Designing a minibinder for a strand edge on chorismate pyruvate-lyase

An exposed beta strand poses a mixed chemical problem: its backbone offers hydrogen bonds in a fixed geometry, while its side chains can put greasy and charged surfaces side by side. The target here, a probable chorismate pyruvate-lyase from Pseudoalteromonas, presented such a strand, with aromatic rings among glutamates. All structures were modeled and all binding outcomes predicted from them, not measured.

Target sequence: MLSFPISLPCKWYSGSFDTPELRMISRYLQSWLLEEGSLTARLKATCEEFFVEVLSESRQPVPDELSRLFPDDEIQMWCREVLLWCDNQPVVYAQSWIPESLQAMTKLGTTPLGEVLFQTPKWTRGEVEITLIDEPLYELLDKLNLKHETKSARRSVFTQGEFSMLVCEAFLLEPKKT

Starting minibinder, 69 residues: MLSYAEYRKRRAKAFKFMKKRLKAALGDDDDDDDEINEALKSFDKGLKRDPSVTFVVGGRRFSFTLKLD

The binder's second strand paired with the target backbone at F50, V52 and V54, while its first helix lay over target F51 and W85. Each candidate was made from, and compared with, the best design so far, called the baseline. Changed positions always belong to the binder.

Candidate 1 changed F to A at position 17, R to Y at position 21 and F to H at position 64. All three original residues touched target F51; F17 and R21 also met target W85, and R21 formed a salt bridge with target E53. The combination was computed to be strongly unfavorable, with no reliable binding pose. Poorer coverage of F51 may explain this, though no single change can be blamed.

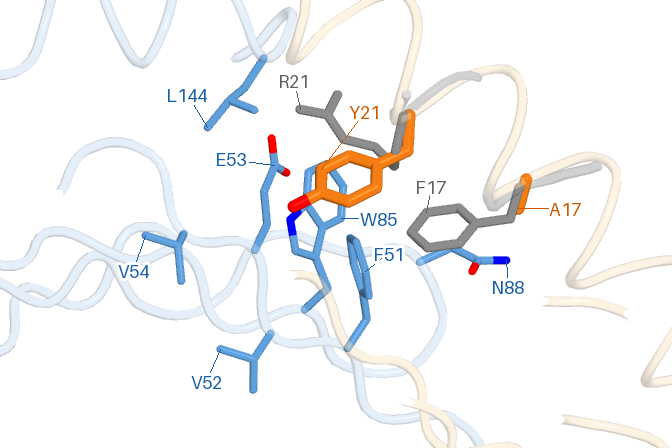
Changes to A17 and Y21, overlaid on the earlier pose near target F51, E53 and W85, with old side chains gray, new ones orange and target residues blue. Dashes in these pictures mark polar contacts in a single prediction; the description keeps to bonds found in a majority of the models.

Candidate 2 changed L to V at position 66, where leucine rested against target E49. This was computed to be highly unfavorable, and the binder could not be placed with confidence. Shorter, beta-branched valine may have lacked the necessary reach.

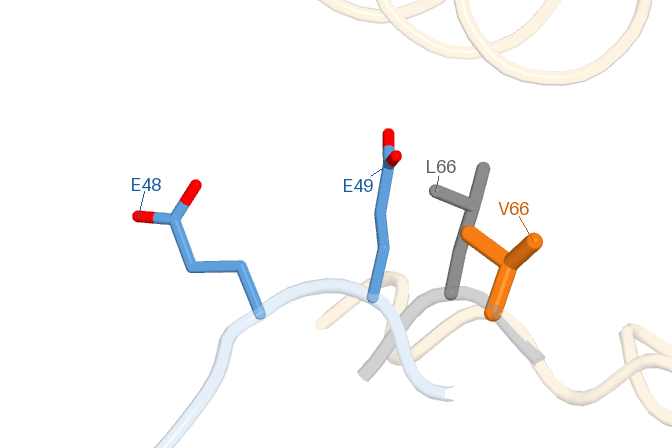
L to V at position 66, beside target E48 and E49.

Candidate 3 combined K to L at position 13, R to N at position 60 and F to L at position 62. K13 had grazed target E49 and N88, R60 had paired with target E53, and F62 had contacted target F51 and E53. The set was computed to be very unfavorable. No dependable pose emerged, perhaps because a charge pair and an aromatic contact disappeared together.

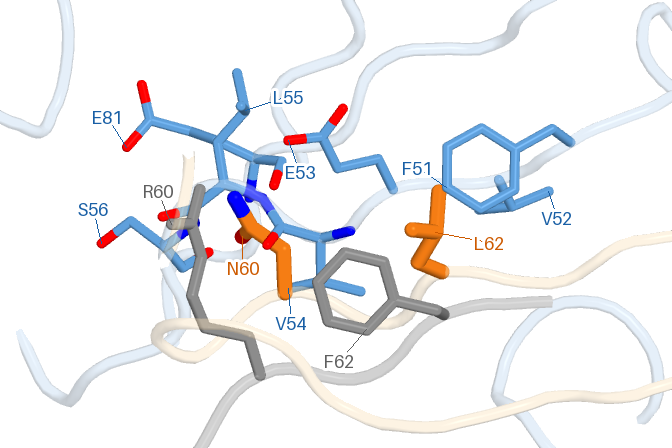
Changes to N60 and L62, overlaid on the earlier pose near target F51 and E53.

Candidate 4 changed G to D at position 27, a loop site with no lasting target contact. It was computed to be strongly favorable and became the baseline. Aspartate made no steady contact either, although binder K67 gained a hydrogen bond to the backbone of target K44. An effect on loop shape is possible, but local contacts do not explain the gain.

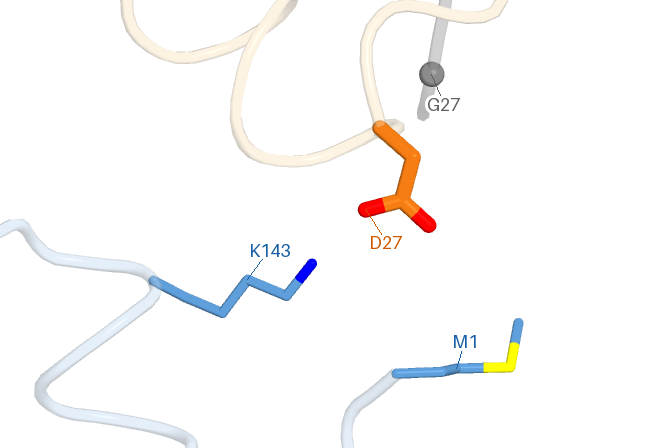
G to D at position 27, with target M1 and K143.

Candidate 5 changed M to R at position 18, where methionine leaned on target F51. The result was computed to be sharply unfavorable, leaving no trustworthy pose. A charged group was probably hard to accommodate in this nonpolar contact.

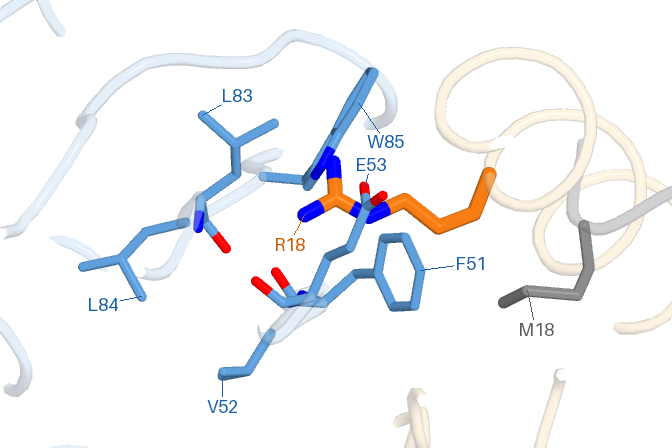
M to R at position 18, overlaid on the earlier pose near target F51, L83 and W85.

Candidate 6 changed D to G at position 27, S to L at position 42 and S to F at position 63. Only S63 had steady contacts, bonding to the backbone of target V52 and touching target T110. Together they were computed to be unfavorable. F63 kept the backbone bond but packed against V52 in place of T110, and binder K67 lost its bond to target K44. Undoing the earlier aspartate gain may have contributed.

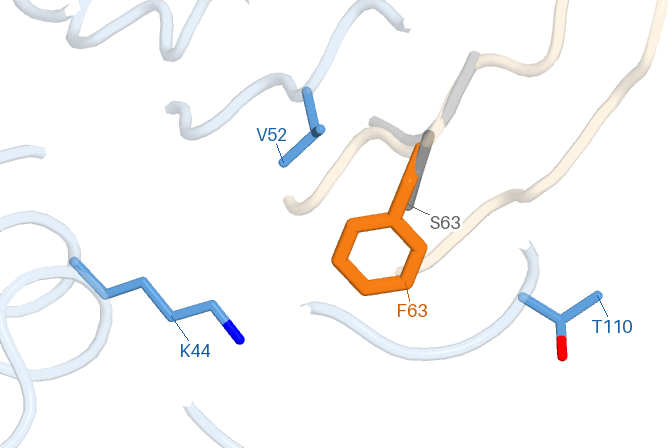
S to F at position 63, with target K44, V52 and T110.

Candidate 7 changed only S to Y at position 63, replacing the same serine beside target V52 and T110. Tyrosine was computed to be unfavorable. It added packing against target V52 and V54 and a hydrogen bond to target R80, but binder R10 lost a salt bridge to target E49, and binder K67 its bond to target K44. The ring may have shifted the binder at the expense of distant contacts.

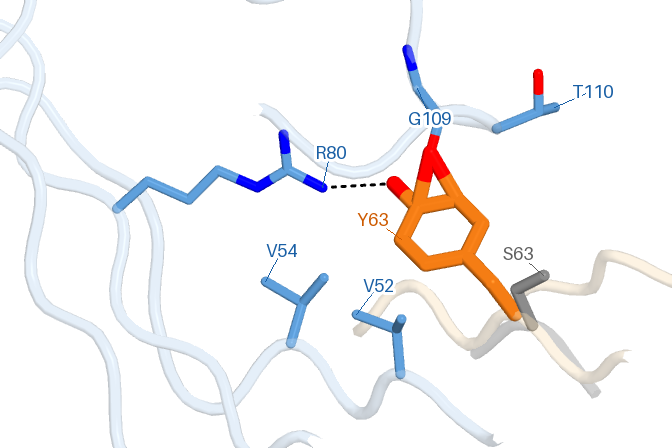
S to Y at position 63, among target V52, V54, R80 and T110.

Candidate 9's predecessor in the same baseline, candidate 8, changed F to L at position 17, M to L at position 18 and F to N at position 62. All three had packed around target F51. This trio was computed to be heavily unfavorable and gave no convincing pose. Removing two rings plausibly broke up the hydrophobic cluster, though the individual effects were not separated.

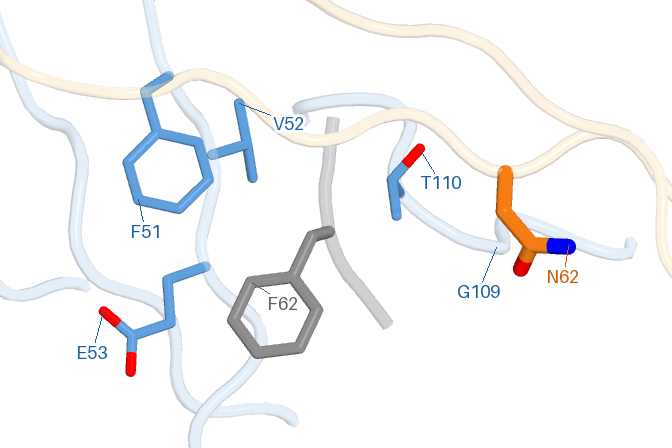
F to N at position 62, overlaid on the earlier pose near target F51 and E53.

Candidate 9 changed T to L at position 54, R to A at position 61 and F to Y at position 62. The old residues had, respectively, brushed target T110, contacted target V54 and G109, and lain against target F51 and E53. The outcome was computed to be unfavorable. L54 packed against T110, A61 lost G109, Y62 kept the ring's contacts, and binder K67 lost its bond to target K44. The responsible change remained unclear.

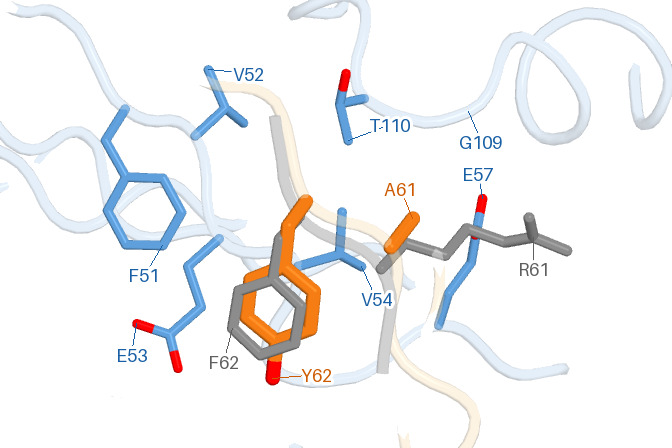
Changes to A61 and Y62, with target F51, E53, V54 and G109.

Candidate 10 changed K to L at position 67. Lysine had hydrogen-bonded to the target backbone at K44, A45 and C47, and paired its own backbone with target E48. Leucine was computed to be favorable and was carried forward. It kept the E48 pairing and nestled against target K44, C47, E48 and F50, although binder R10 lost its salt bridge. Nonpolar packing apparently suited this spot better than polar bonds that compete with water.

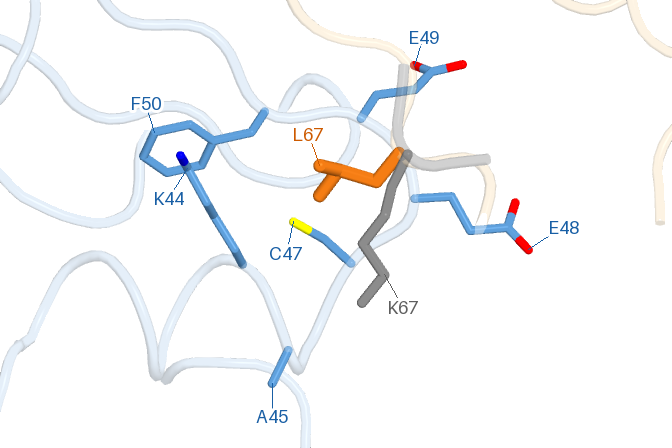
K to L at position 67, among target K44, C47, E48 and F50.

Candidate 11 changed F to Y at position 62, F to Y at position 64 and D to N at position 69. Both rings had touched target F51, with F62 also on target E53 and F64 on target E49; D69 had no steady partner. Computed to be favorable, all three changes entered the baseline. The tyrosines preserved the packing, Y64 added a hydrogen bond to target N88, and binder R10 regained its bridge to E49. The new hydroxyl bond is a plausible contributor, but was not tested alone.

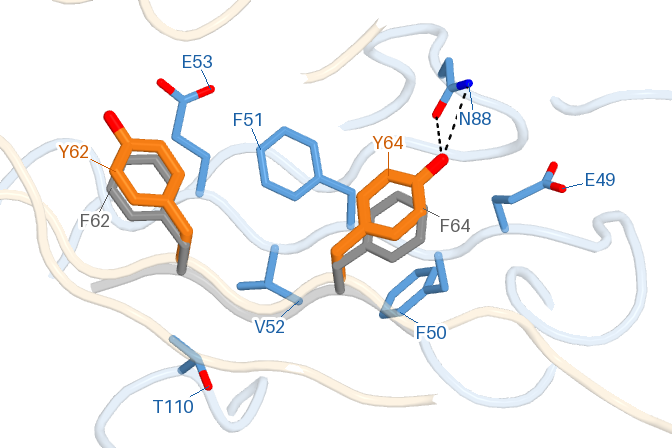
Changes to Y62 and Y64, with target E49, F51, E53 and N88.

Candidate 12 changed T to Q at position 65, whose backbone paired with target F50. The swap was computed to be unfavorable. Glutamine added a hydrogen bond to target K44, but the binder lost the R10 salt bridge and the Y64 bond to target N88. Threonine's preference for strands may have helped keep these aligned.

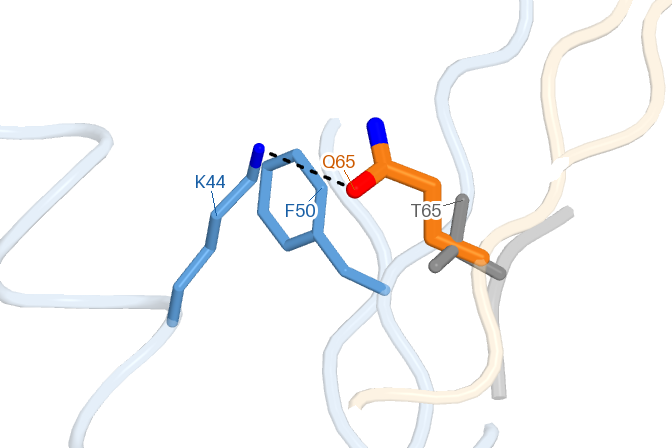
T to Q at position 65, beside target K44 and F50.

Candidate 13 changed R to S at position 61. Arginine had contacted target V54 and G109 and bridged to target E57, while sitting near the target's positive R80. The effect was computed to be roughly neutral, so the baseline kept arginine. Serine retained the backbone bond and packing with V54; lost attraction and relieved repulsion may have canceled.

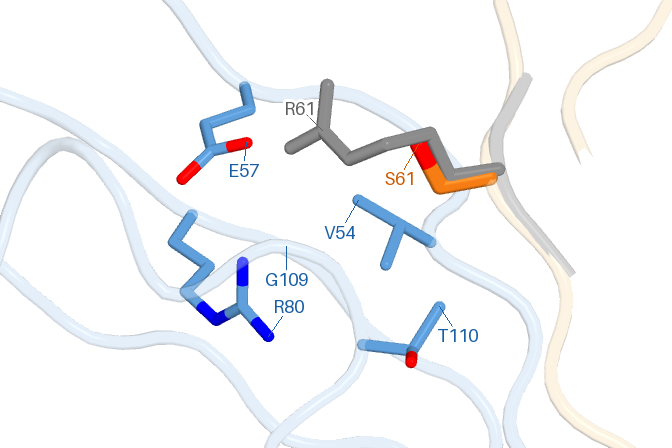
R to S at position 61, with target V54, E57 and R80.

Candidate 14 changed S to M at position 63, where serine paired with target V52 and touched target T110. Methionine was computed to be strongly unfavorable. Its packing moved from T110 to V52. Binder Y62 and Y64 gained hydrogen bonds to target E53 and E49, while the R10 salt bridge and the bond to target N88 vanished. As with tyrosine, extra bulk seemed to disturb the wider interface.

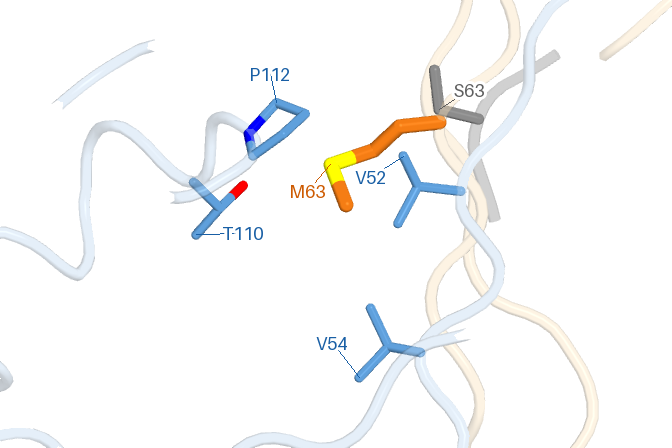
S to M at position 63, near target V52, V54 and T110.

Candidate 15 changed Y to R at position 64, T to V at position 65 and L to N at position 67. Y64 had contacted target E49, F51 and N88, T65 had paired with target F50, and L67 had packed between target K44 and F50. These were computed to be very unfavorable, with no reliable pose. Replacing two packing residues with strongly polar ones was a likely cause.

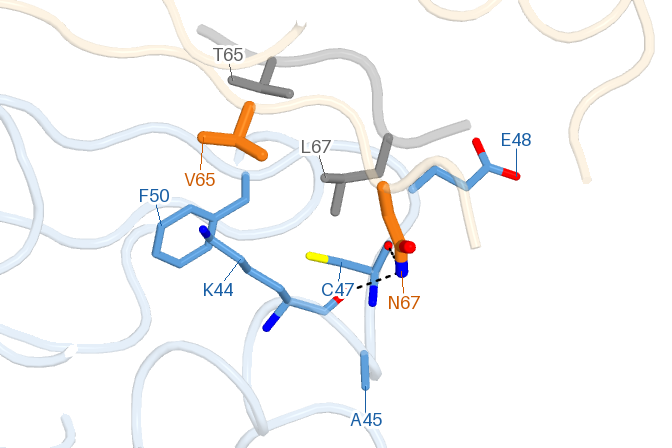
Changes to V65 and N67, with target K44, C47, E48 and F50.

Candidate 16 changed K to E at position 16, a helix site without a steady target partner. The charge reversal was computed to make little difference and was not kept. Glutamate also made no lasting contact, which probably explains the tolerance.

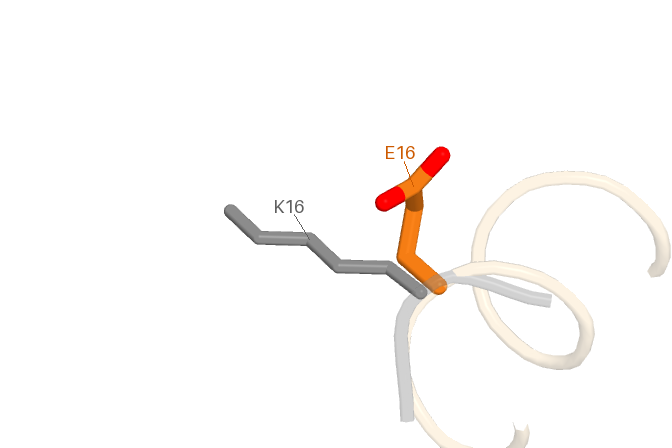
K to E at position 16, with no target residue close enough to draw.

Candidate 17 changed R to K at position 60, where arginine bridged to target E53 and lay against target L55. Lysine was computed to be highly unfavorable. It only grazed target V54 and L55, and the E53 bridge was gone. Binder R10 also lost its bridge, and binder Y64 switched its hydrogen bond from target N88 to E49. Charge alone seemed insufficient without arginine's reach and broad guanidinium group.

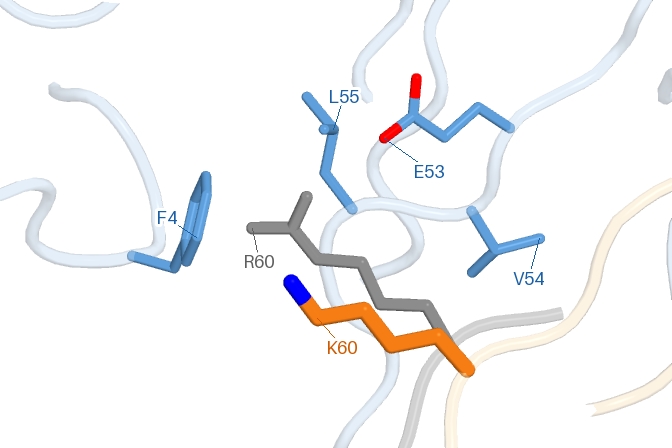
R to K at position 60, near target E53, V54 and L55.

Candidate 18 changed R to W at position 60, again replacing the partner of target E53 and L55. It too was computed to be strongly unfavorable. Tryptophan packed against target V54, L55 and S56, while binder Y64 lost its bond to target N88 and binder L67 left target F50. The added surface apparently could not replace the salt bridge.

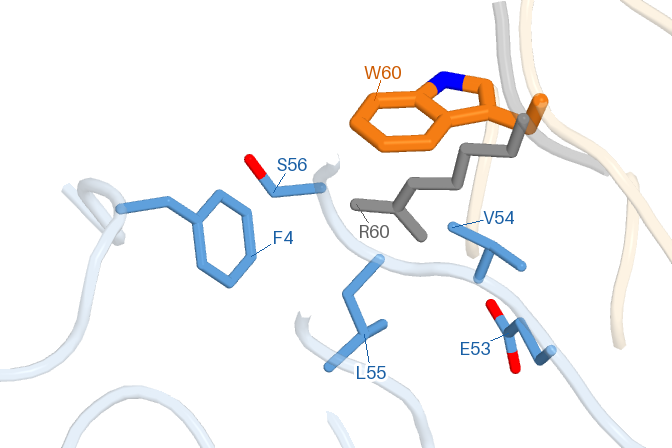
R to W at position 60, with target E53, V54, L55 and S56.

The best design overall was candidate 11, which differed from the start by carrying D27, Y62, Y64, L67 and N69. It was computed to be far more favorable than the starting binder, with a confidently predicted interface.

Its sequence: MLSYAEYRKRRAKAFKFMKKRLKAALDDDDDDDDEINEALKSFDKGLKRDPSVTFVVGGRRYSYTLLLN

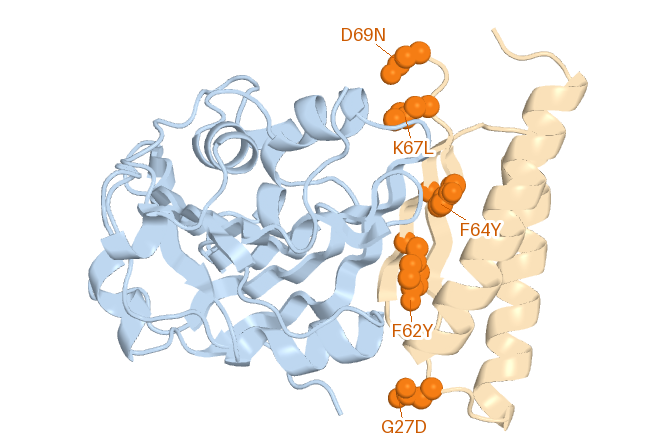
The whole final complex, with the target pale blue, the binder pale orange and side chains that differ from the start as orange spheres.

For this target, the predictions favor a binder strand paired along target F50, V52 and V54, with aromatic and nonpolar side chains at binder positions 17, 18, 62 and 64 enclosing target F51. On the binder they also favor arginine at 60 facing target E53 alongside R21, small serine at 63, threonine at 65, leucines at 66 and 67, and aspartate in the loop at 27. Positions 16 and 61 each tolerated a substitution. The changes to avoid are those that thin the cluster around target F51, put charge at 18, add bulk at 63 or assume that a similar residue will serve at 60 or 66. New local contacts were often predicted not to help when others along the strand were lost.